Nanobody design against a Chloroflexota nucleotidyltransferase domain-containing protein

The starting design is a 121-residue nanobody that meets its target, a nucleotidyltransferase domain-containing protein from a Chloroflexota bacterium, with all three CDR loops and part of its framework.

Target: MKRHLSAIGSGDSGEVTVPVLPTATLQRFRRIFAAYPELNKVVLYGSRATGKAKPRSDIDLATIGIVDDYRLGRLALDLEDMPIPQKCDLTAYESIRYAPFKRHIDNFGITIYERGDLSRFTPSA

Starting design: QVQLVESGGGLVQAGGSLRLSCAASGYTFNISAMGWFRQAPGKEREGVAAMSSYTDSTLYADSVKGRFTISRDKGKNTVYLQMDSLKPEDTATYYCAALVPLTIYDSELQWGQGTQVTVSS

Backbone model:
Amino acid sequence: MKRHLSAIGSGDSGEVTVPVLPTATLQRFRRIFAAYPELNKVVLYGSRATGKAKPRSDIDLATIGIVDDYRLGRLALDLEDMPIPQKCDLTAYESIRYAPFKRHIDNFGITIYERGDLSRFTPSA
Amino acid sequence: QVQLVESGGGLVQAGGSLRLSCAASGYTFNISAMGWFRQAPGKEREGVAAMSSYTDSTLYADSVKGRFTISRDKGKNTVYLQMDSLKPEDTATYYCAALVPLTIYDSELQWGQGTQVTVSS
Repeated sequence: MKRHLSAIGSGDSGEVTVPVLPTATLQRFRRIFAAYPELNKVVLYGSRATGKAKPRSDIDLATIGIVDDYRLGRLALDLEDMPIPQKCDLTAYESIRYAPFKRHIDNFGITIYERGDLSRFTPSA
Repeated sequence: QVQLVESGGGLVQAGGSLRLSCAASGYTFNISAMGWFRQAPGKEREGVAAMSSYTDSTLYADSVKGRFTISRDKGKNTVYLQMDSLKPEDTATYYCAALVPLTIYDSELQWGQGTQVTVSS
């Protein structure tokens, strides 16, 4: 299903895609995520990742790095406190056992946060 | 998908200063870190400095600590390298690099075209 807006400049000189999430929402998410040093990556999936989302669609997020249920619950509470109308559904990627669900995330997921690995900028060997 | 454009290189006397800029454009929303590498003729490319996009953490090569400072514009994908107390051994092509996701677990560096810095004795 198509939900790329053509064309700011040919709109554009190529296809212009609608932002995955509003800029302010994404910036606030990333500040919350940065407070969790064990959180390596957050991947958006579901209708917002496939371009099928409506304004009220949930924000479906998979985490990589948090293995402690208490910490995952803590993150979920932090996201609930955001002043947004949509629900955030938070799942640990490592806990997913149903292969089609995991493949959906693998194939259609959009990374919205990754802890910057600065060691990539200084070769270790 | 990500385009990186460096500027600010040039010729400078030893002991002088330069400020490099790197602006990212295109698909930039998930760049997790940006930084600088350099390569002198006949040498391997080496990392110089890097900065996280989300936490402002930094990393410097030992050879430039105390002389070089990396910084960025808040809310933008532009990084700067302030280079003070320049030495002839700092002469190199300086490349901007951005860390972007590749797969669910992997990330890759994407590179600019480079800008020349020449420090004369």

All structures and binding outcomes here are computed, and none has been tested experimentally. Numbering is sequential along each chain rather than by an antibody scheme.

CDR1 lies against the target's helical Arg30 and the strand from Ile110 to Glu114, with CDR2 alongside. CDR3 hydrogen-bonds to target Lys41 and reaches Val43, Ile64 and Tyr93. Binder Ala33, Phe37, Ala50, Leu99 and Leu109 surround Phe121 in the target's C-terminal loop. Each step edits the best design so far.

Step 1. Y54F removes the hydroxyl from a CDR2 tyrosine lying against target Arg30, Tyr113 and Glu114. Per the model, binding moves upward, and the edit is kept. Phe54 retains Arg30 and Tyr113 but leaves Glu114, which gains a hydrogen bond from binder Ser32. The ring apparently supplies the useful packing, and the hydroxyl may have been in the way.

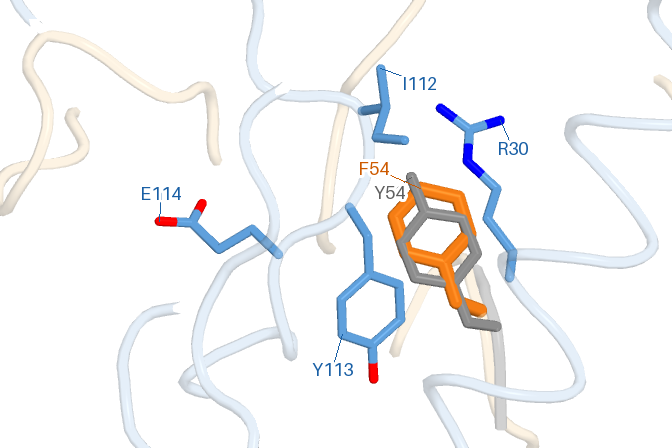
Y54F near target Arg30, Tyr113 and Glu114, with the old side chain gray, the new one orange and target residues blue. The close-ups each come from a single predicted structure, whose polar contacts are dashed; the description keeps to bonds found in a majority of the models.

Step 2. L99E puts an acid in CDR3, where leucine touches target Asp117, Arg120 and Phe121. The model suggests that this greatly impairs recognition, so Leu99 stays. Glu99 forms a salt bridge with Arg120 but also sits near the target's negative Glu114, which loses its hydrogen bonds to binder Ser32 and Ser107. In this design, that disruption probably outweighs the new ion pair.

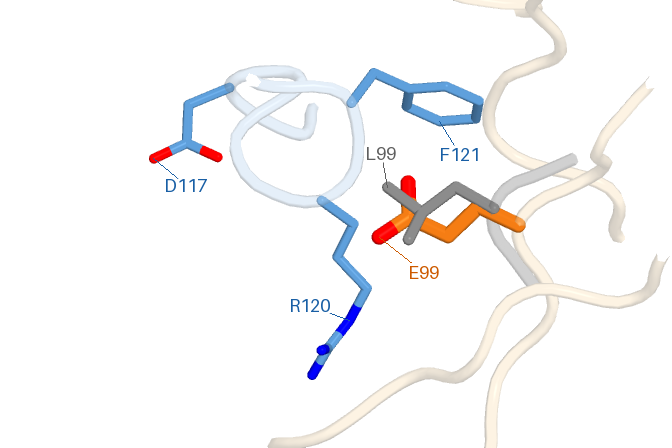
L99E with target Asp117, Arg120 and Phe121.

Step 3. T55I + I104V changes a CDR2 threonine that only grazes target Ala34 and Arg115, and a CDR3 isoleucine resting on target Val43, Ile64 and Tyr93. The variant is predicted to bind more strongly than the best design so far, and both edits carry forward. Ile55 settles onto Ala34 and Arg115, while Val104 gives up Val43 but keeps its backbone hydrogen bond to target Lys41. Added nonpolar contact at 55 plausibly helps, though this step cannot separate the edits.

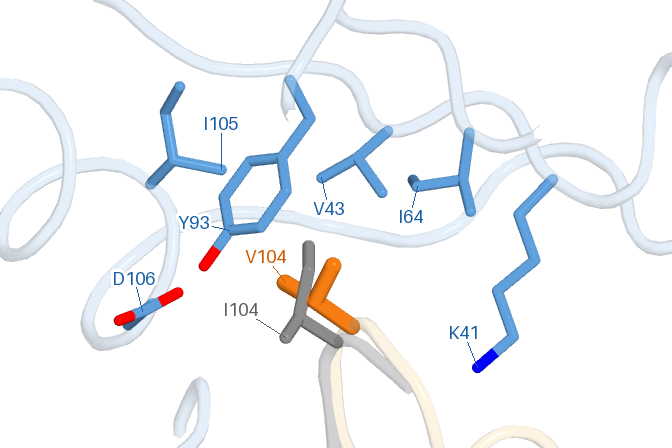
I104V among target Lys41, Val43, Ile64 and Tyr93.

Step 4. L99E + Y105R replaces the leucine touching target Gly116, Arg120 and Phe121, and a CDR3 tyrosine on target Ile64 and Tyr93. The predicted outcome is a gain of affinity, and both edits are kept. Glu99 again pairs with Arg120 near Glu114, but binder Ser107 now keeps its bond to Glu114. Arg105 lies on Tyr93, despite the like charge of target Lys102 nearby. Binder Ser52 gains a hydrogen bond to the target's Gly116 backbone, and binder Leu59 reaches Phe121. The contrast with step 2 suggests that the acid's effect depends on its surroundings, or that Arg105 offsets its cost.

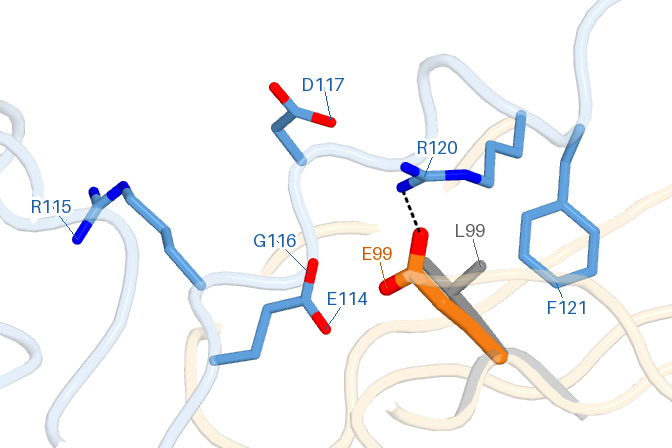
L99E with target Glu114, Gly116, Arg120 and Phe121.

Step 5. N30S + S32T alters two CDR1 residues: Asn30 hydrogen-bonds to the target's Thr111 backbone, and Ser32 touches target Glu114. Modelled binding falls sharply, and the pair is dropped. Thr32 still meets Glu114, but Ser30 makes no lasting contact and the binder shifts. Serine may be too short to reach the strand, although threonine's extra methyl could also contribute.

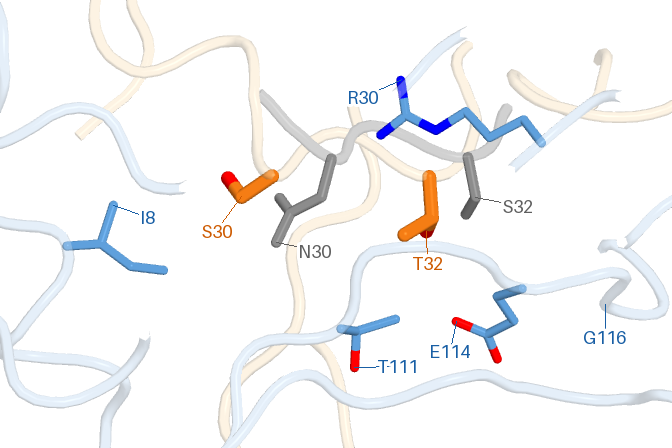
N30S + S32T with target Arg30, Thr111 and Glu114.

Step 6. G35S + R105I changes a CDR1 glycine that brushes target Phe121 and the arginine on target Tyr93. Per the model, recognition is probably much impaired, and neither edit is kept. Ile105 stays on Tyr93 and Ser35 presses on Phe121, while binder Glu99 loses its packing against target Arg120 and Phe121. Serine may crowd the pocket, or isoleucine may suit position 105 poorly.

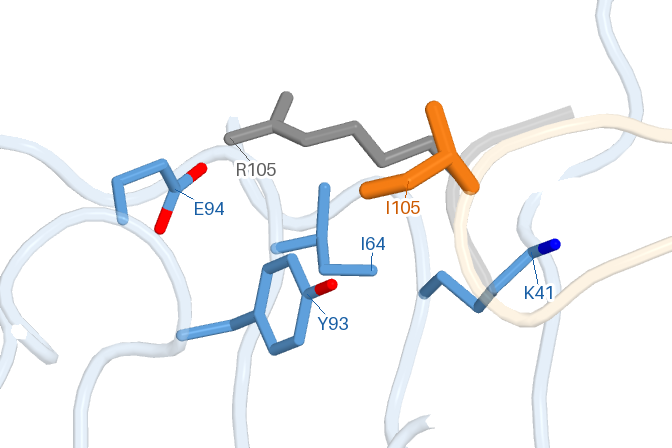
R105I with target Lys41, Ile64 and Tyr93.

Step 7. Y27F takes the hydroxyl off a CDR1 tyrosine touching target Thr17. The variant is expected to bind about as strongly as the best design so far, which stays unchanged. Phe27 leaves Thr17 and only skims target Ala7 and Ile8, suggesting that this peripheral contact contributes little.

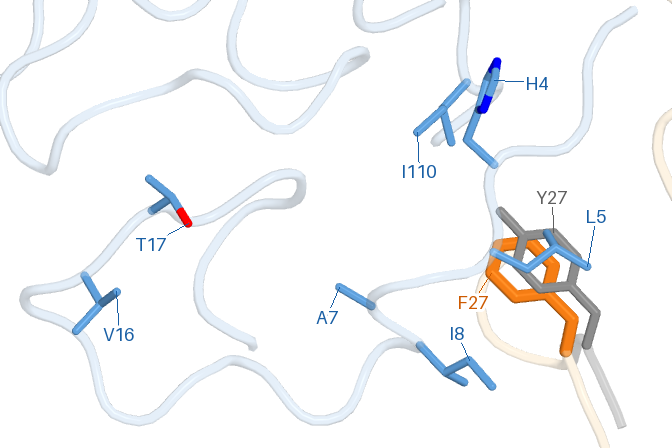
Y27F near target Ala7, Ile8 and Thr17.

Step 8. I55L + T103W changes the isoleucine on target Ala34 and Arg115, and a CDR3 threonine whose backbone bonds to target Lys41. A loss of affinity is predicted, and both edits are discarded. Leu55 keeps the same partners, and Trp103 keeps the backbone bond while adding contact with target Asp106. Binder Ser107, however, loses a hydrogen bond to Lys41. The bulky indole may disturb CDR3, or leucine may fit less snugly.

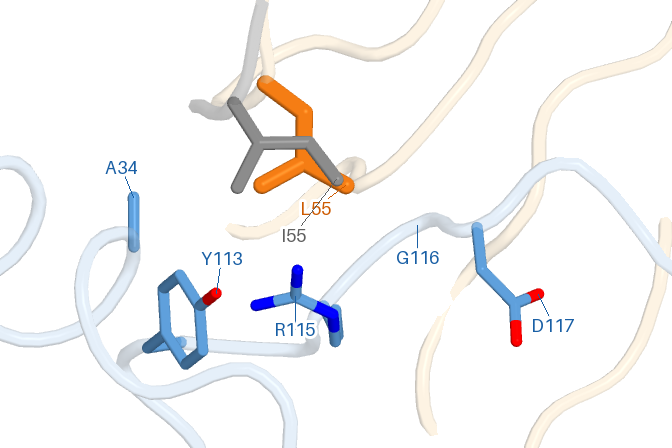
I55L with target Ala34, Tyr113 and Arg115.

Step 9. I55N puts an amide in place of the isoleucine on target Ala34 and Arg115. Per the model, binding moves far downward, so Ile55 stays. Asn55 loses Ala34 and scarcely reaches Arg115, while binder Ser52, Leu59 and Ser107 each lose a contact. As polar threonine also made little contact here, the patch seems to favor a hydrocarbon side chain.

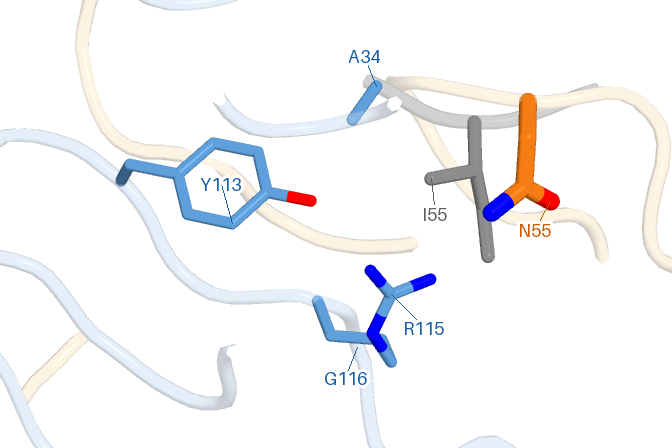
I55N with target Ala34, Arg115 and Gly116.

Step 10. E99L + R105G removes the acid paired with target Arg120 and the side chain lying on target Tyr93. The model suggests impaired recognition, and the pair is set aside. Leu99 packs against target Asp117, Arg120 and Phe121, and Gly105 bonds to target Lys41 through its backbone. CDR3 also gains backbone bonds to target Thr111. These apparently fail to offset the lost salt bridge, the lost Tyr93 contact or glycine's added flexibility.

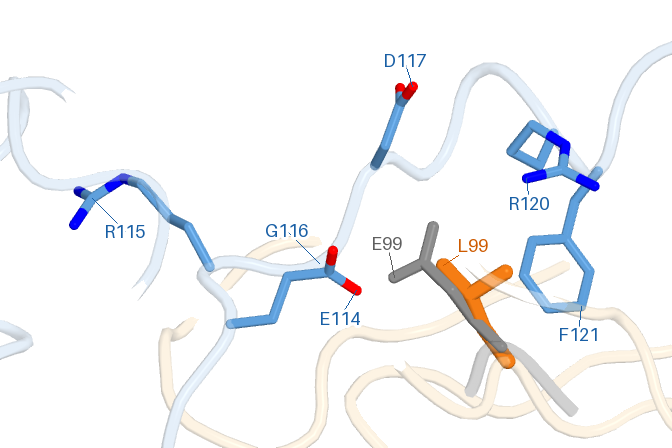
E99L with target Asp117, Arg120 and Phe121.

Step 11. F54D + D106Q replaces the ring on target Arg30 and Tyr113, and a CDR3 aspartate whose backbone bonds to target Lys41. The variant is predicted to bind less strongly than the best design so far and is not kept. Asp54 retains only Tyr113, forming no salt bridge with Arg30, and Gln106 hardly touches Lys41. Losing either the ring's broad surface or the hold on Lys41 could explain the decline.

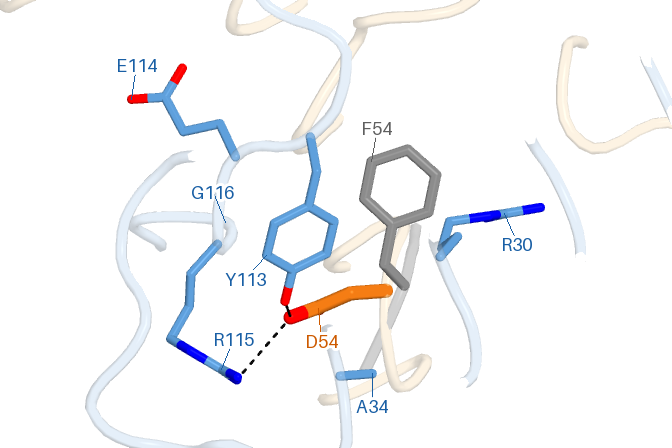
F54D with target Arg30, Tyr113 and Glu114.

Step 12. F29I + A50L changes a CDR1 phenylalanine nestled against target Pro19, Leu26 and Ile112, its backbone bonded to target Arg30, and a CDR2 alanine touching target Phe121. The predicted outcome is a large loss of affinity, and both edits are dropped. No reliable binding position emerges, so there are no new contacts to interpret. Isoleucine might underfill the first site, or leucine overfill the second.

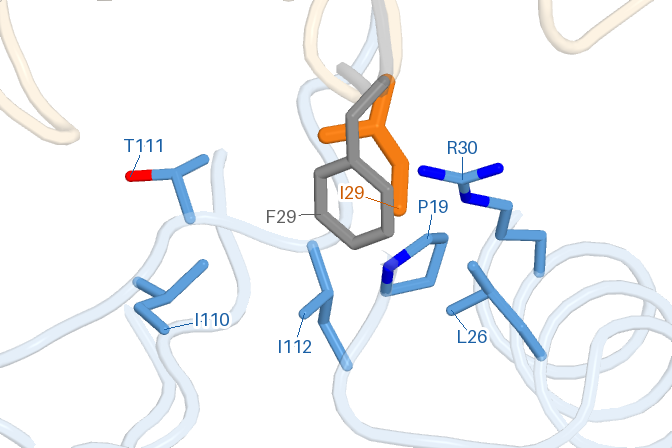
F29I, overlaid on the earlier design's pose, with target Pro19, Leu26, Arg30 and Ile112.

Step 13. L109F enlarges a CDR3 leucine resting on target Arg120 and Phe121. Modelled binding moves downward, so leucine stays. Phe109 touches the same residues, but binder Glu99 no longer packs against Arg120, Leu59 leaves Phe121, and Ser52 loses its bond to target Gly116. The larger ring probably nudges the target's loop out of place.

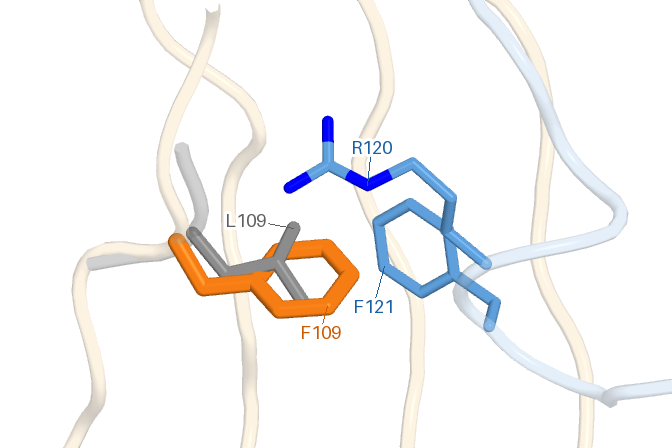
L109F with target Arg120 and Phe121.

Step 14. F54I + S107R changes the ring on target Arg30 and Tyr113, and a CDR3 serine that hydrogen-bonds to target Lys41, Glu114 and, through its backbone, Arg120. Per the model, recognition probably suffers severely, and neither edit is kept. The variant's placement is too uncertain to assign contacts. A long cation between Lys41 and Arg120 could bring crowding and repulsion, though losing the ring may matter too.

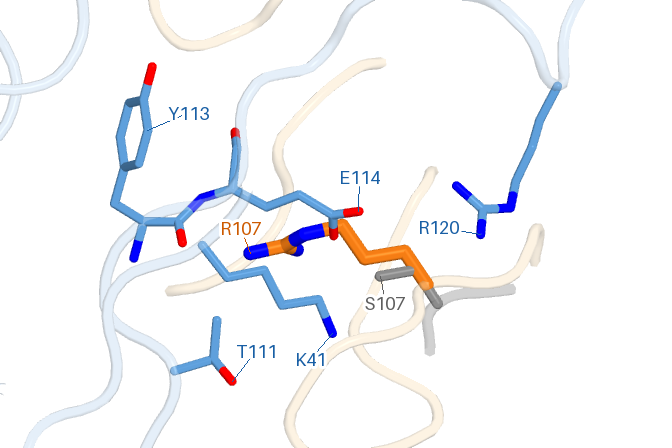
S107R, overlaid on the earlier design's pose, with target Lys41, Glu114 and Arg120.

Step 15. S52T + R105P alters the CDR2 serine bonded to the target's Gly116 backbone and the arginine on target Tyr93. The variant is expected to bind less strongly than the best design so far and is discarded. Thr52 trades the hydrogen bond for packing on target Gly116 and Leu118, while Pro105 makes only glancing contact with Tyr93 and its neighbors. Either lost interaction could be responsible, as could proline's constraint on the loop.

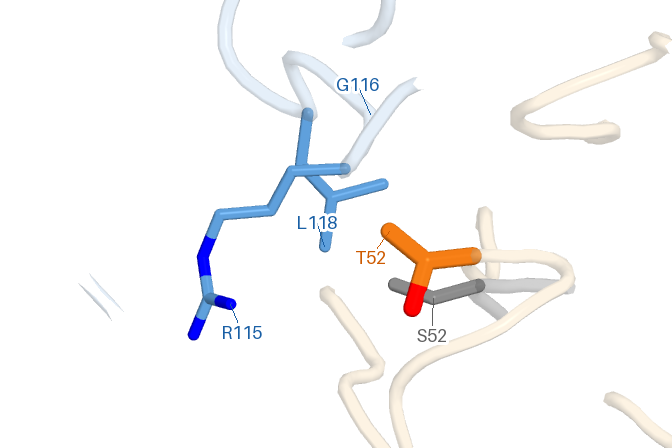
S52T with target Arg115, Gly116 and Leu118.

Step 16. R105K swaps in another cation for the arginine lying on target Tyr93, near target Lys102. Essentially no change in affinity is predicted, and Arg105 stays. Lys105 also rests on Tyr93, without the close approach to Lys102. A long, positive side chain seems sufficient, with no particular need for arginine's guanidinium group.

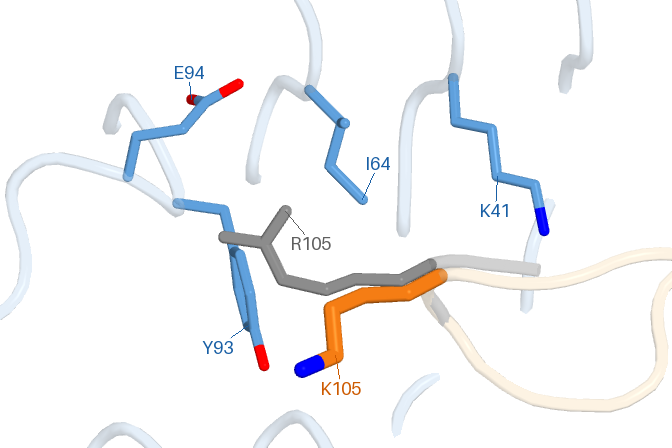
R105K with target Lys41, Ile64, Tyr93 and Glu94.

Step 17. L109G removes the side chain touching target Arg120 and Phe121. Per the model, binding drops steeply, and the edit is rejected. Gly109 makes no persistent contact, the binder shifts, and its Leu59 and Asp106 lose their holds on target Phe121 and Lys41. Together with step 13, this suggests that the space suits a side chain of about leucine's size.

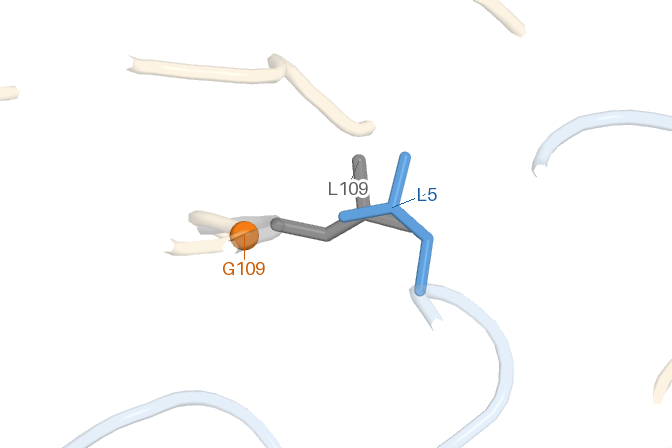
L109G, with the earlier binder overlaid on the variant's pose and target Leu5 drawn.

The best design overall comes from step 4 and carries Y54F + T55I + L99E + I104V + Y105R. It is predicted to bind far better than the start, with a confidently modelled interface.

Final design: QVQLVESGGGLVQAGGSLRLSCAASGYTFNISAMGWFRQAPGKEREGVAAMSSFIDSTLYADSVKGRFTISRDKGKNTVYLQMDSLKPEDTATYYCAAEVPLTVRDSELQWGQGTQVTVSS

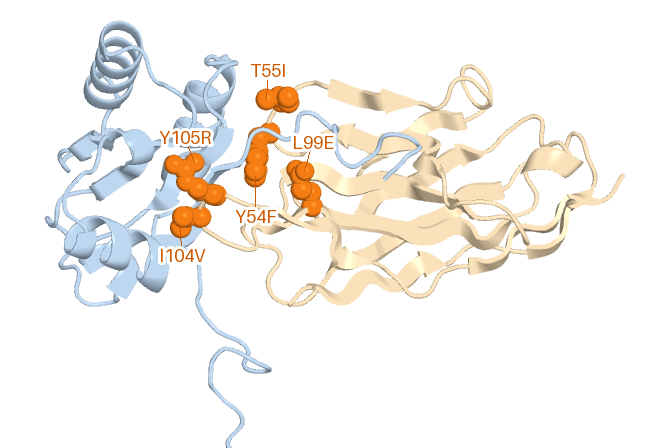
The final complex, with the target pale blue, the binder pale orange and side chains that differ from the start as orange spheres.

The predictions favor a closely fitted pocket for target Phe121, lined by binder Ala33, Phe37, Ala50, Leu59 and Leu109. Leucine at 109 fares better than either phenylalanine or glycine. In CDR2, they favor phenylalanine at 54 against target Arg30 and Tyr113, and nonpolar isoleucine at 55 against target Ala34 and Arg115, where asparagine is costly.

In CDR3, the favored arrangement has backbone hydrogen bonds from binder 103, 104 and 106 to target Lys41, with arginine or lysine at 105 on target Tyr93. Glutamate at 99 can pair with target Arg120, but it appears in an improved design only alongside other edits, with binder Ser107 still bonded to target Glu114.

Binder Phe29 on the target's hydrophobic patch, and the hydrogen bonds from binder Asn30, Ser52 and Ser107, look worth preserving, though these residues were changed only in paired edits. The same caveat applies to avoiding extra bulk at binder 35 and 50, beside the Phe121 pocket. Binder position 27, at the rim, accepts either tyrosine or phenylalanine.